Scientist: The target is bovine von Willebrand factor A domain-containing protein 7 (VWA7): ASSLSFVLDTTGSMGEEINAAKIQARHIVEQRRGTPMEPTQYVLVPFHDPGFGPVFTTSDPDSFWQQLNEMHALGGGDEPEMCLSALELALLHTPPLSDIFVFTDASPKDAFLTNRVESLTQERRCRVTFLVTEDPSRAQGRARREVLSPLRFEPYEAVALASGGEVIFTEDQYIQDVAAIVGDSIADLVTLPL

The starting nanobody, numbered sequentially, is: QLQLVESGGGLVQPGGSLRLSCAASGFTFSYYGMAWVRQPHGKGLEYIATISGSGSRTYYSDSVKGRFTISRDNAKNTLYLQMNSLKPEDTAMYYCATPRYFSGGWEDYKGQGTQVTVSS

Here is the predicted structure of the unmutated complex.
Amino acid sequence: ASSLSFVLDTTGSMGEEINAAKIQARHIVEQRRGTPMEPTQYVLVPFHDPGFGPVFTTSDPDSFWQQLNEMHALGGGDEPEMCLSALELALLHTPPLSDIFVFTDASPKDAFLTNRVESLTQERRCRVTFLVTEDPSRAQGRARREVLSPLRFEPYEAVALASGGEVIFTEDQYIQDVAAIVGDSIADLVTLPL
Amino acid sequence: QLQLVESGGGLVQPGGSLRLSCAASGFTFSYYGMAWVRQPHGKGLEYIATISGSGSRTYYSDSVKGRFTISRDNAKNTLYLQMNSLKPEDTAMYYCATPRYFSGGWEDYKGQGTQVTVSS
């Protein structure tokens, strides 16, 4: 069995990313409806400032699309939040040998969970791919007297590596195209027989 | 307790070489990326090289690319910076850094530093 599992940052800065995730998910669902390659389960875990969840799980692609369609970025917090907490919750509800996709524009506040999440991806045998709409080399300059560290995304890199996935950095104007390319790869992987 | 101790600095002539070391303790070294950061006297910090936890990914600033090499030995919990073709502009206090995470965010933790002086 396999799932299509999404972990979505729904903070106010994520409007384009949420729309890209809706389009990607709808495309996968419509392409695979009624075929042998249709995922047997769908998992969605939103996260935002300061919380995450609840987890939404269904076997019905129409219910899944409906849940995604009702999501939208709300005003407020720009801060990276509990991405790894949301991912942990998703891992606990995703069938083994599934792909999990994470959409965010920010580094995690809960990076102390990195080792636990790495172990969980290996125990559950799930592959985690991050779609990050930010440039990891970007420094905020000296406006705050601190240089923004290029190491801030290392927790995502560590989790992706441990799981056999990857981190893809892109920009808002390209996220829909990137998500479509990843979606085509996901469709092939989700349907592989075990 | 998290601790980073830099060593290997000193006085060297232009064109010379030095190898810096950073001994790490108090955390699982291989799980975290590391960086070398330098600060010339009276100036701001410059991130000059980074390396991922596994060592598979590196980055260098344009000011040092081709002359400096970052590496790590995860068995010895040690980070290295090989500095070749040193220039007077490389004179600075050199720090190793690793991210430290807390509930409200993160920051790079740095050691006490080691002075590199490329001669007058």

Colleague: Every structure and outcome here is a computed prediction, not a measurement.

Scientist: True or false: changing the binder's glycine 53 to tryptophan, serine 103 to isoleucine and tryptophan 106 to tyrosine weakens binding.

Colleague: False; predicted binding stays equally poor. Despite added hydrophobic bulk at 53 in the CDR2 loop and 103 in CDR3, neither design docks convincingly. The starting design stays.

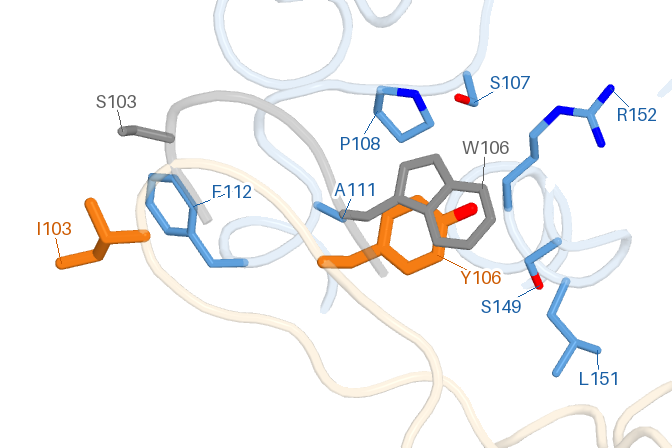
Tryptophan 106 to tyrosine and serine 103 to isoleucine, old side chains gray and new orange, with target residues including Ala111 and Leu151 in blue. Each close-up shows one of several predicted models, with close polar atoms joined by dashes; the text goes by what most predictions agree on, which may be fewer bonds.

Scientist: Does phenylalanine 102 to tryptophan, with tryptophan 106 to tyrosine, enhance binding?

Colleague: No, predicted binding is just as poor. These aromatic CDR3 changes give no reliable placement, though this variant is carried forward as the best design so far.

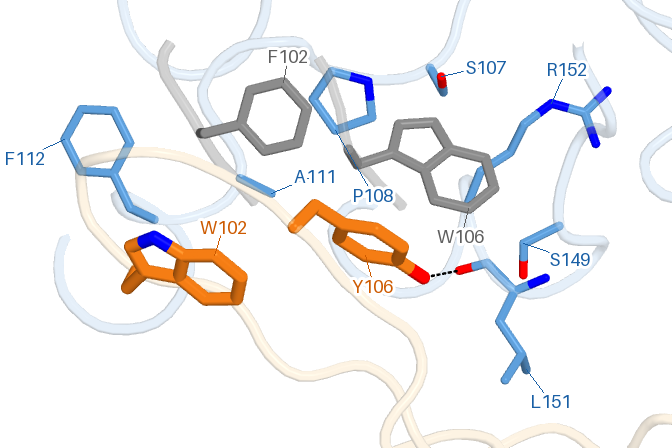
Tryptophan 106 to tyrosine and phenylalanine 102 to tryptophan, with target Ala111, Phe112 and Leu151.

Scientist: How does binding shift, if at all, with serine 54 to arginine, tryptophan 102 to phenylalanine and tyrosine 106 to tryptophan?

Colleague: It doesn't shift in the predictions. A positive charge in CDR2 plus the original CDR3 aromatics leaves docking unresolved, and the changes are dropped.

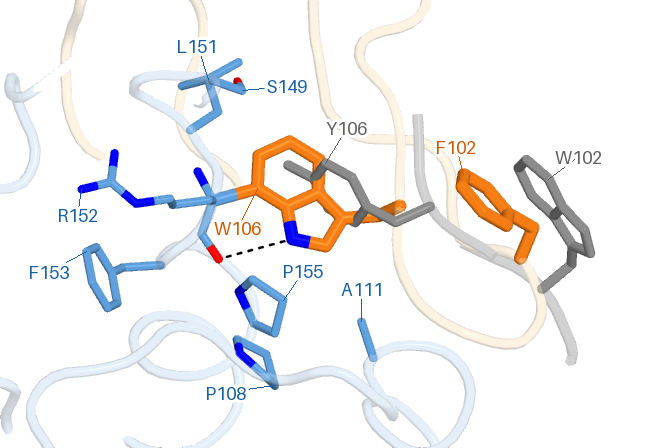
Tyrosine 106 to tryptophan and tryptophan 102 to phenylalanine, with target Ala111, Leu151 and Arg152.

Scientist: Would alanine 35 to valine, tyrosine 101 to leucine and tyrosine 106 to methionine make it bind any differently?

Colleague: No, it is expected to bind equally poorly. Enlarging the residue just after CDR1 and removing two CDR3 rings yields no trustworthy contacts to interpret. Nothing is kept.

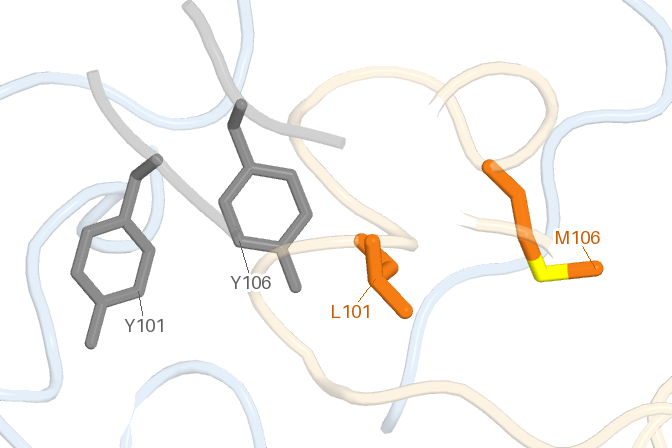
Tyrosine 101 to leucine and tyrosine 106 to methionine, with the old binder overlaid on the new pose.

Scientist: After tyrosine 31 to arginine, tryptophan 102 to phenylalanine and serine 103 to isoleucine, does it bind more or less avidly?

Colleague: More avidly, the predictions suggest. A defined pose emerges, with Arg31 in CDR1 forming a salt bridge to Glu118 on a target helix. The binder's Phe102 and Ile103 make no lasting contact. Charge pairing plausibly helps, but the changes come together, so none earns sole credit. This becomes the best design so far.

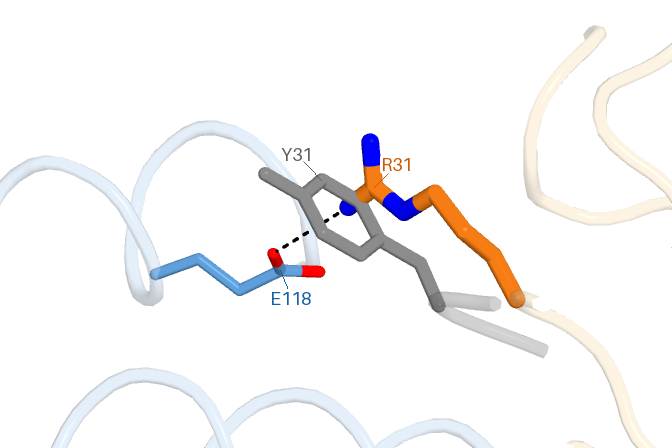
Tyrosine 31 to arginine, with target Glu118.

Scientist: I only have budget for variants that improve binding. Does arginine 31 to tyrosine with serine 52 to threonine qualify?

Colleague: It doesn't; predicted binding falls sharply. The bridge to target Glu118 disappears along with any reliable pose. The binder's Ser52 has no stable contact to lose, which suggests the missing charge matters here, though threonine could also interfere. Both changes are dropped.

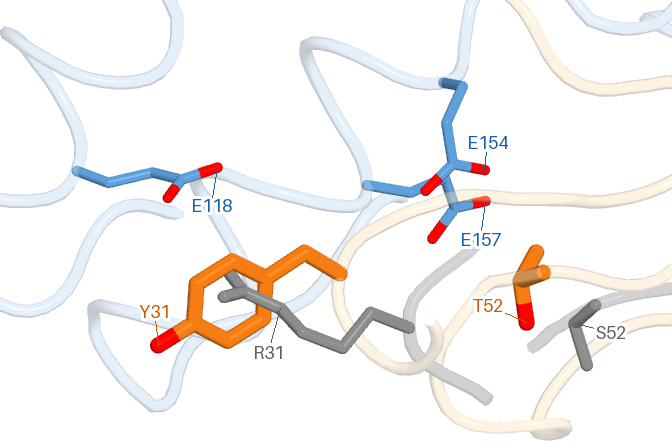
Arginine 31 to tyrosine and serine 52 to threonine, with target Glu118, Glu154 and Glu157.

Scientist: True or false: phenylalanine 102 to glutamate makes it a weaker binder.

Colleague: False; modelled binding barely shifts. The phenylalanine makes no consistent contact, and glutamate only grazes target Phe112 and Asn115, so this position seems peripheral. The binder's Tyr101 gains a backbone-to-backbone hydrogen bond with target Phe112, without evident benefit. Phenylalanine stays.

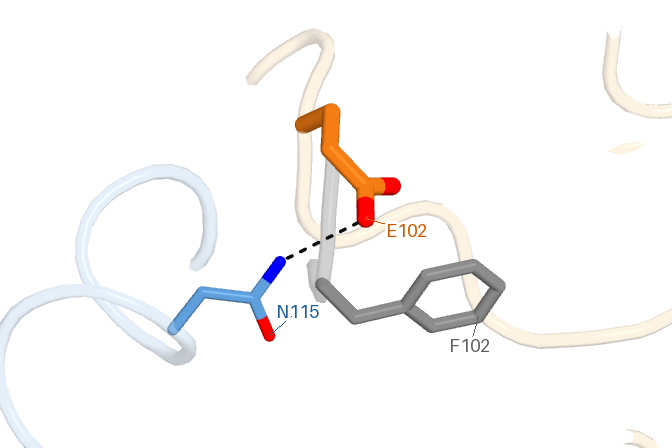
Phenylalanine 102 to glutamate, with target Asn115 and the old binder overlaid on the new pose.

Scientist: Does combining arginine 31 to tyrosine, tyrosine 101 to tryptophan and phenylalanine 102 to serine enhance binding?

Colleague: No, predicted binding is about the same. Position 31 trades its salt bridge for glancing contact with target Glu154 and Leu161, and Ser102 brushes target Phe112. Trp101 keeps the tyrosine's packing against target Ala111, Thr114, Glu154 and Pro155, and adds Ala158. The binder's Tyr106 now rests against target Ala111 and Arg152 and hydrogen-bonds to the Leu151 backbone. These gains may offset the lost bridge, but the variant isn't kept.

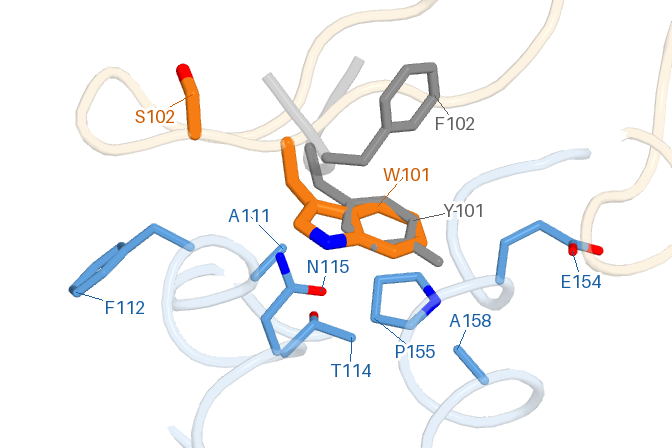
Tyrosine 101 to tryptophan and phenylalanine 102 to serine, with target Ala111, Phe112, Pro155 and Ala158.

Scientist: Can you tell me how binding shifts with arginine 31 to tyrosine and tyrosine 59 to tryptophan?

Colleague: It shifts far downward in the predictions, and docking becomes uncertain. Beforehand, Tyr59, just past CDR2, lies against target Pro136 and Ser137. A larger ring might fit badly there, or losing the bridge to target Glu118 without compensation might be enough. Neither change is kept.

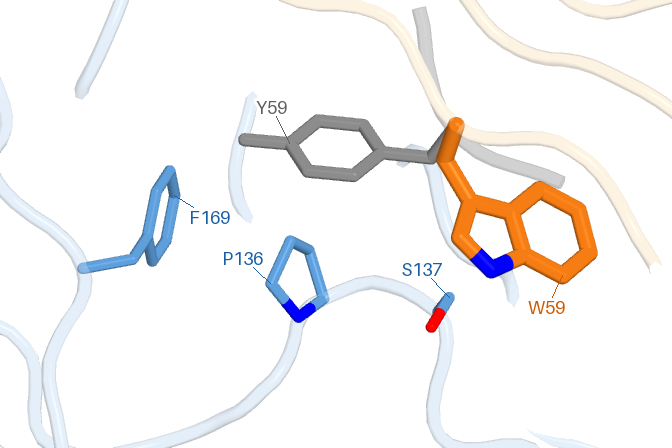
Tyrosine 59 to tryptophan, with target Pro136, Ser137 and Phe169.

Scientist: Would arginine 31 to tyrosine, serine 52 to arginine, glycine 53 to tyrosine and tyrosine 106 to tryptophan leave it binding any differently?

Colleague: Yes, it is predicted to bind far more strongly, in a shifted pose. Binder positions 52, 53 and 106, previously without stable contacts, all engage. Arg52 forms a salt bridge with target Glu157, replacing one from the binder's Arg57. Tyr53 lies against Glu157 and Leu161 on that target helix, and Tyr31 joins it on Leu161 as the bridge to Glu118 goes. Trp106 spreads across target Ala111, Ser149, Leu151 and Arg152.

Aromatic rings covering nonpolar surface beside a charge pair plausibly explain the gain, though no change is isolated. This becomes the best design so far.

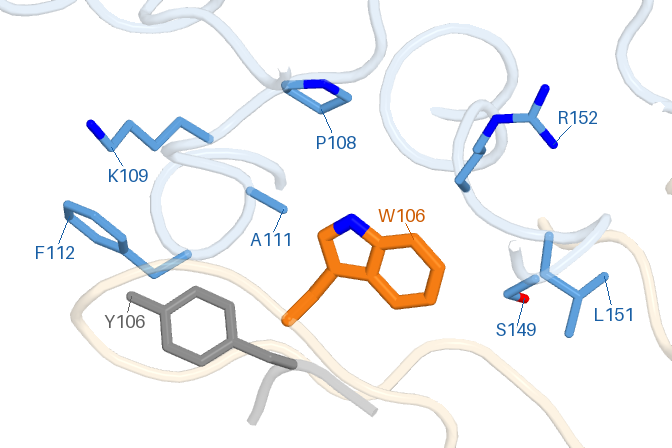
Tyrosine 106 to tryptophan, with target Ala111, Ser149, Leu151 and Arg152.

Scientist: After tyrosine 31 to arginine and threonine 50 to methionine, is binding more or less avid?

Colleague: Probably less avid, by the predictions. The pose moves, and position 31 gives up packing on target Leu161 to skim Glu157. At the base of CDR2, Thr50's contact with target Pro150 gives way to methionine grazing Ile181. The binder's Tyr101 also loses target Ala111. Arginine doesn't recover its earlier salt bridge, so the lost packing seems to go unrepaid. Both changes are dropped.

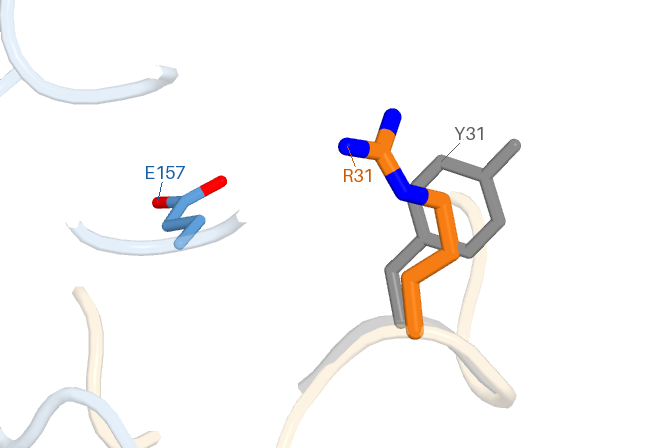
Tyrosine 31 to arginine, with target Glu157 and the old binder overlaid on the new pose.

Scientist: My budget still covers only improvements. Does threonine 50 to tyrosine with glycine 104 to aspartate qualify?

Colleague: It doesn't; expected binding drops steeply, with no dependable pose. Thr50 sits against target Pro150, where tyrosine may be too bulky. Gly104 lightly touches target Lys109 and Phe112, and aspartate adds charge while restricting the CDR3 backbone. Either could be responsible, and neither is kept.

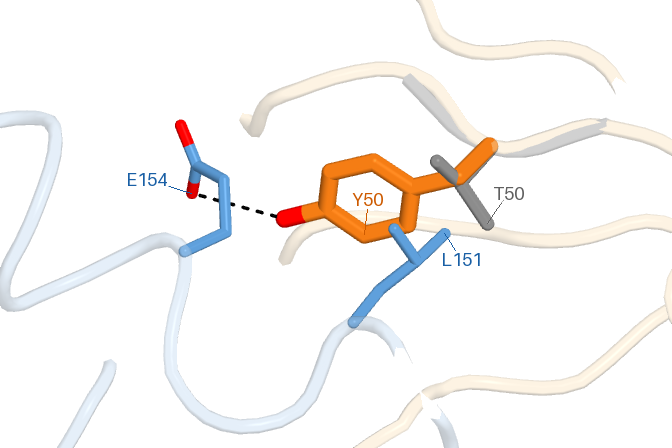
Threonine 50 to tyrosine, with target Leu151 and Glu154 and the old binder overlaid on the new pose.

Scientist: True or false: tyrosine 101 to leucine weakens binding.

Colleague: True, predicted binding becomes much weaker, and the binder has no clear placement. Tyr101 spans target Ala111 and Pro155, on separate helices. Leucine is hydrophobic too, so the ring's reach and flat shape probably matter. Tyrosine stays.

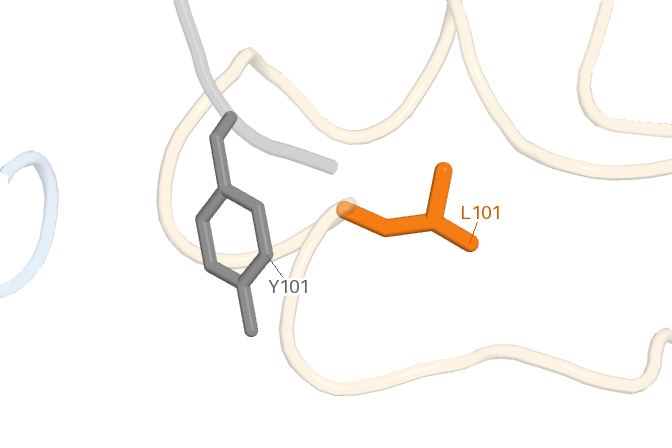
Tyrosine 101 to leucine, with the old binder overlaid on the new pose.

Scientist: Does combining tyrosine 31 to serine, threonine 50 to tyrosine and glycine 104 to aspartate enhance binding?

Colleague: No, it greatly reduces computed binding. No credible pose remains to support the packing on target Leu161 and Pro150. The changes at 50 and 104 already fare badly together, so this says little about serine. All are dropped.

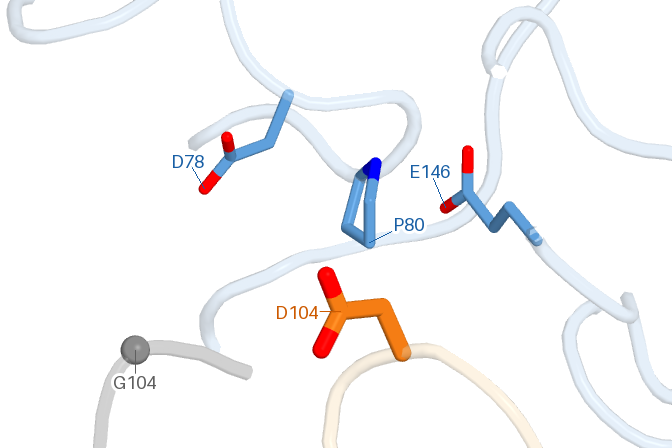
Glycine 104 to aspartate, with target Asp78, Pro80 and Glu146 and the old binder overlaid on the new pose.

Scientist: How does binding shift, if at all, with tyrosine 31 to serine alone?

Colleague: It shifts sharply downward in the predictions, and the docking is no longer reliable. Serine keeps a hydroxyl but lacks the ring that covers target Leu161, suggesting that this packing helps hold the pose. Tyrosine stays.

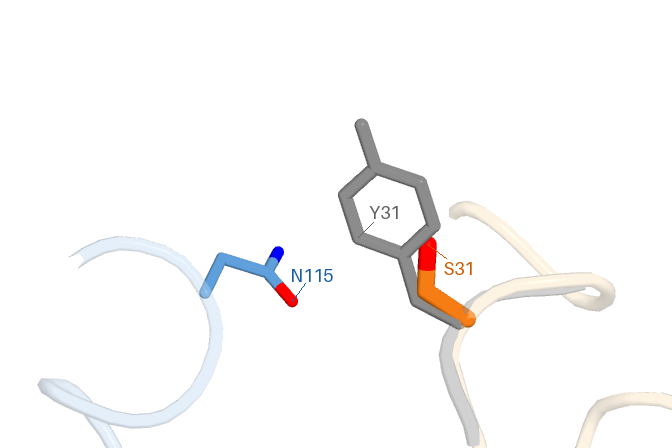
Tyrosine 31 to serine, with target Asn115 and the old binder overlaid on the new pose.

Scientist: Which design is best overall?

Colleague: The one whose net changes are serine 52 to arginine, glycine 53 to tyrosine and serine 103 to isoleucine. It is predicted to bind far better than the start, with moderate confidence in its interface: QLQLVESGGGLVQPGGSLRLSCAASGFTFSYYGMAWVRQPHGKGLEYIATIRYSGSRTYYSDSVKGRFTISRDNAKNTLYLQMNSLKPEDTAMYYCATPRYFIGGWEDYKGQGTQVTVSS

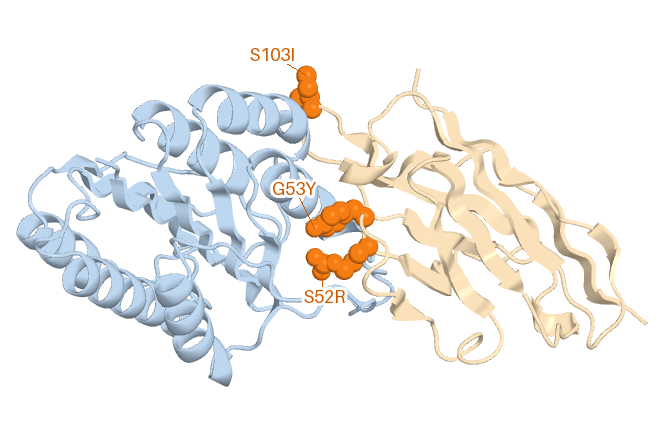
The whole complex, target pale blue and binder pale orange, with side chains that differ from the start as orange spheres.

Scientist: What does this target want from a binder?

Colleague: The predictions favor aromatic packing around a salt bridge. Single changes support a ring at binder position 31, against target Leu161, and at 101, across Ala111 and Pro155. Supported only as a group are a positive Arg52 facing target Glu157, an aromatic Tyr53 beside it, and a broad Trp106 over target Ala111, Leu151 and Arg152. The binder's Tyr47 and Asp108 also meet the target loop around Ser149, though no variant tests them.

Position 102 looks tolerant, at least in the earlier pose, and Ile103 has no demonstrated contribution of its own. In the final pose, the predictions favor keeping Thr50 and Gly104 rather than pairing tyrosine and aspartate there, and avoiding serine at 31 or leucine at 101.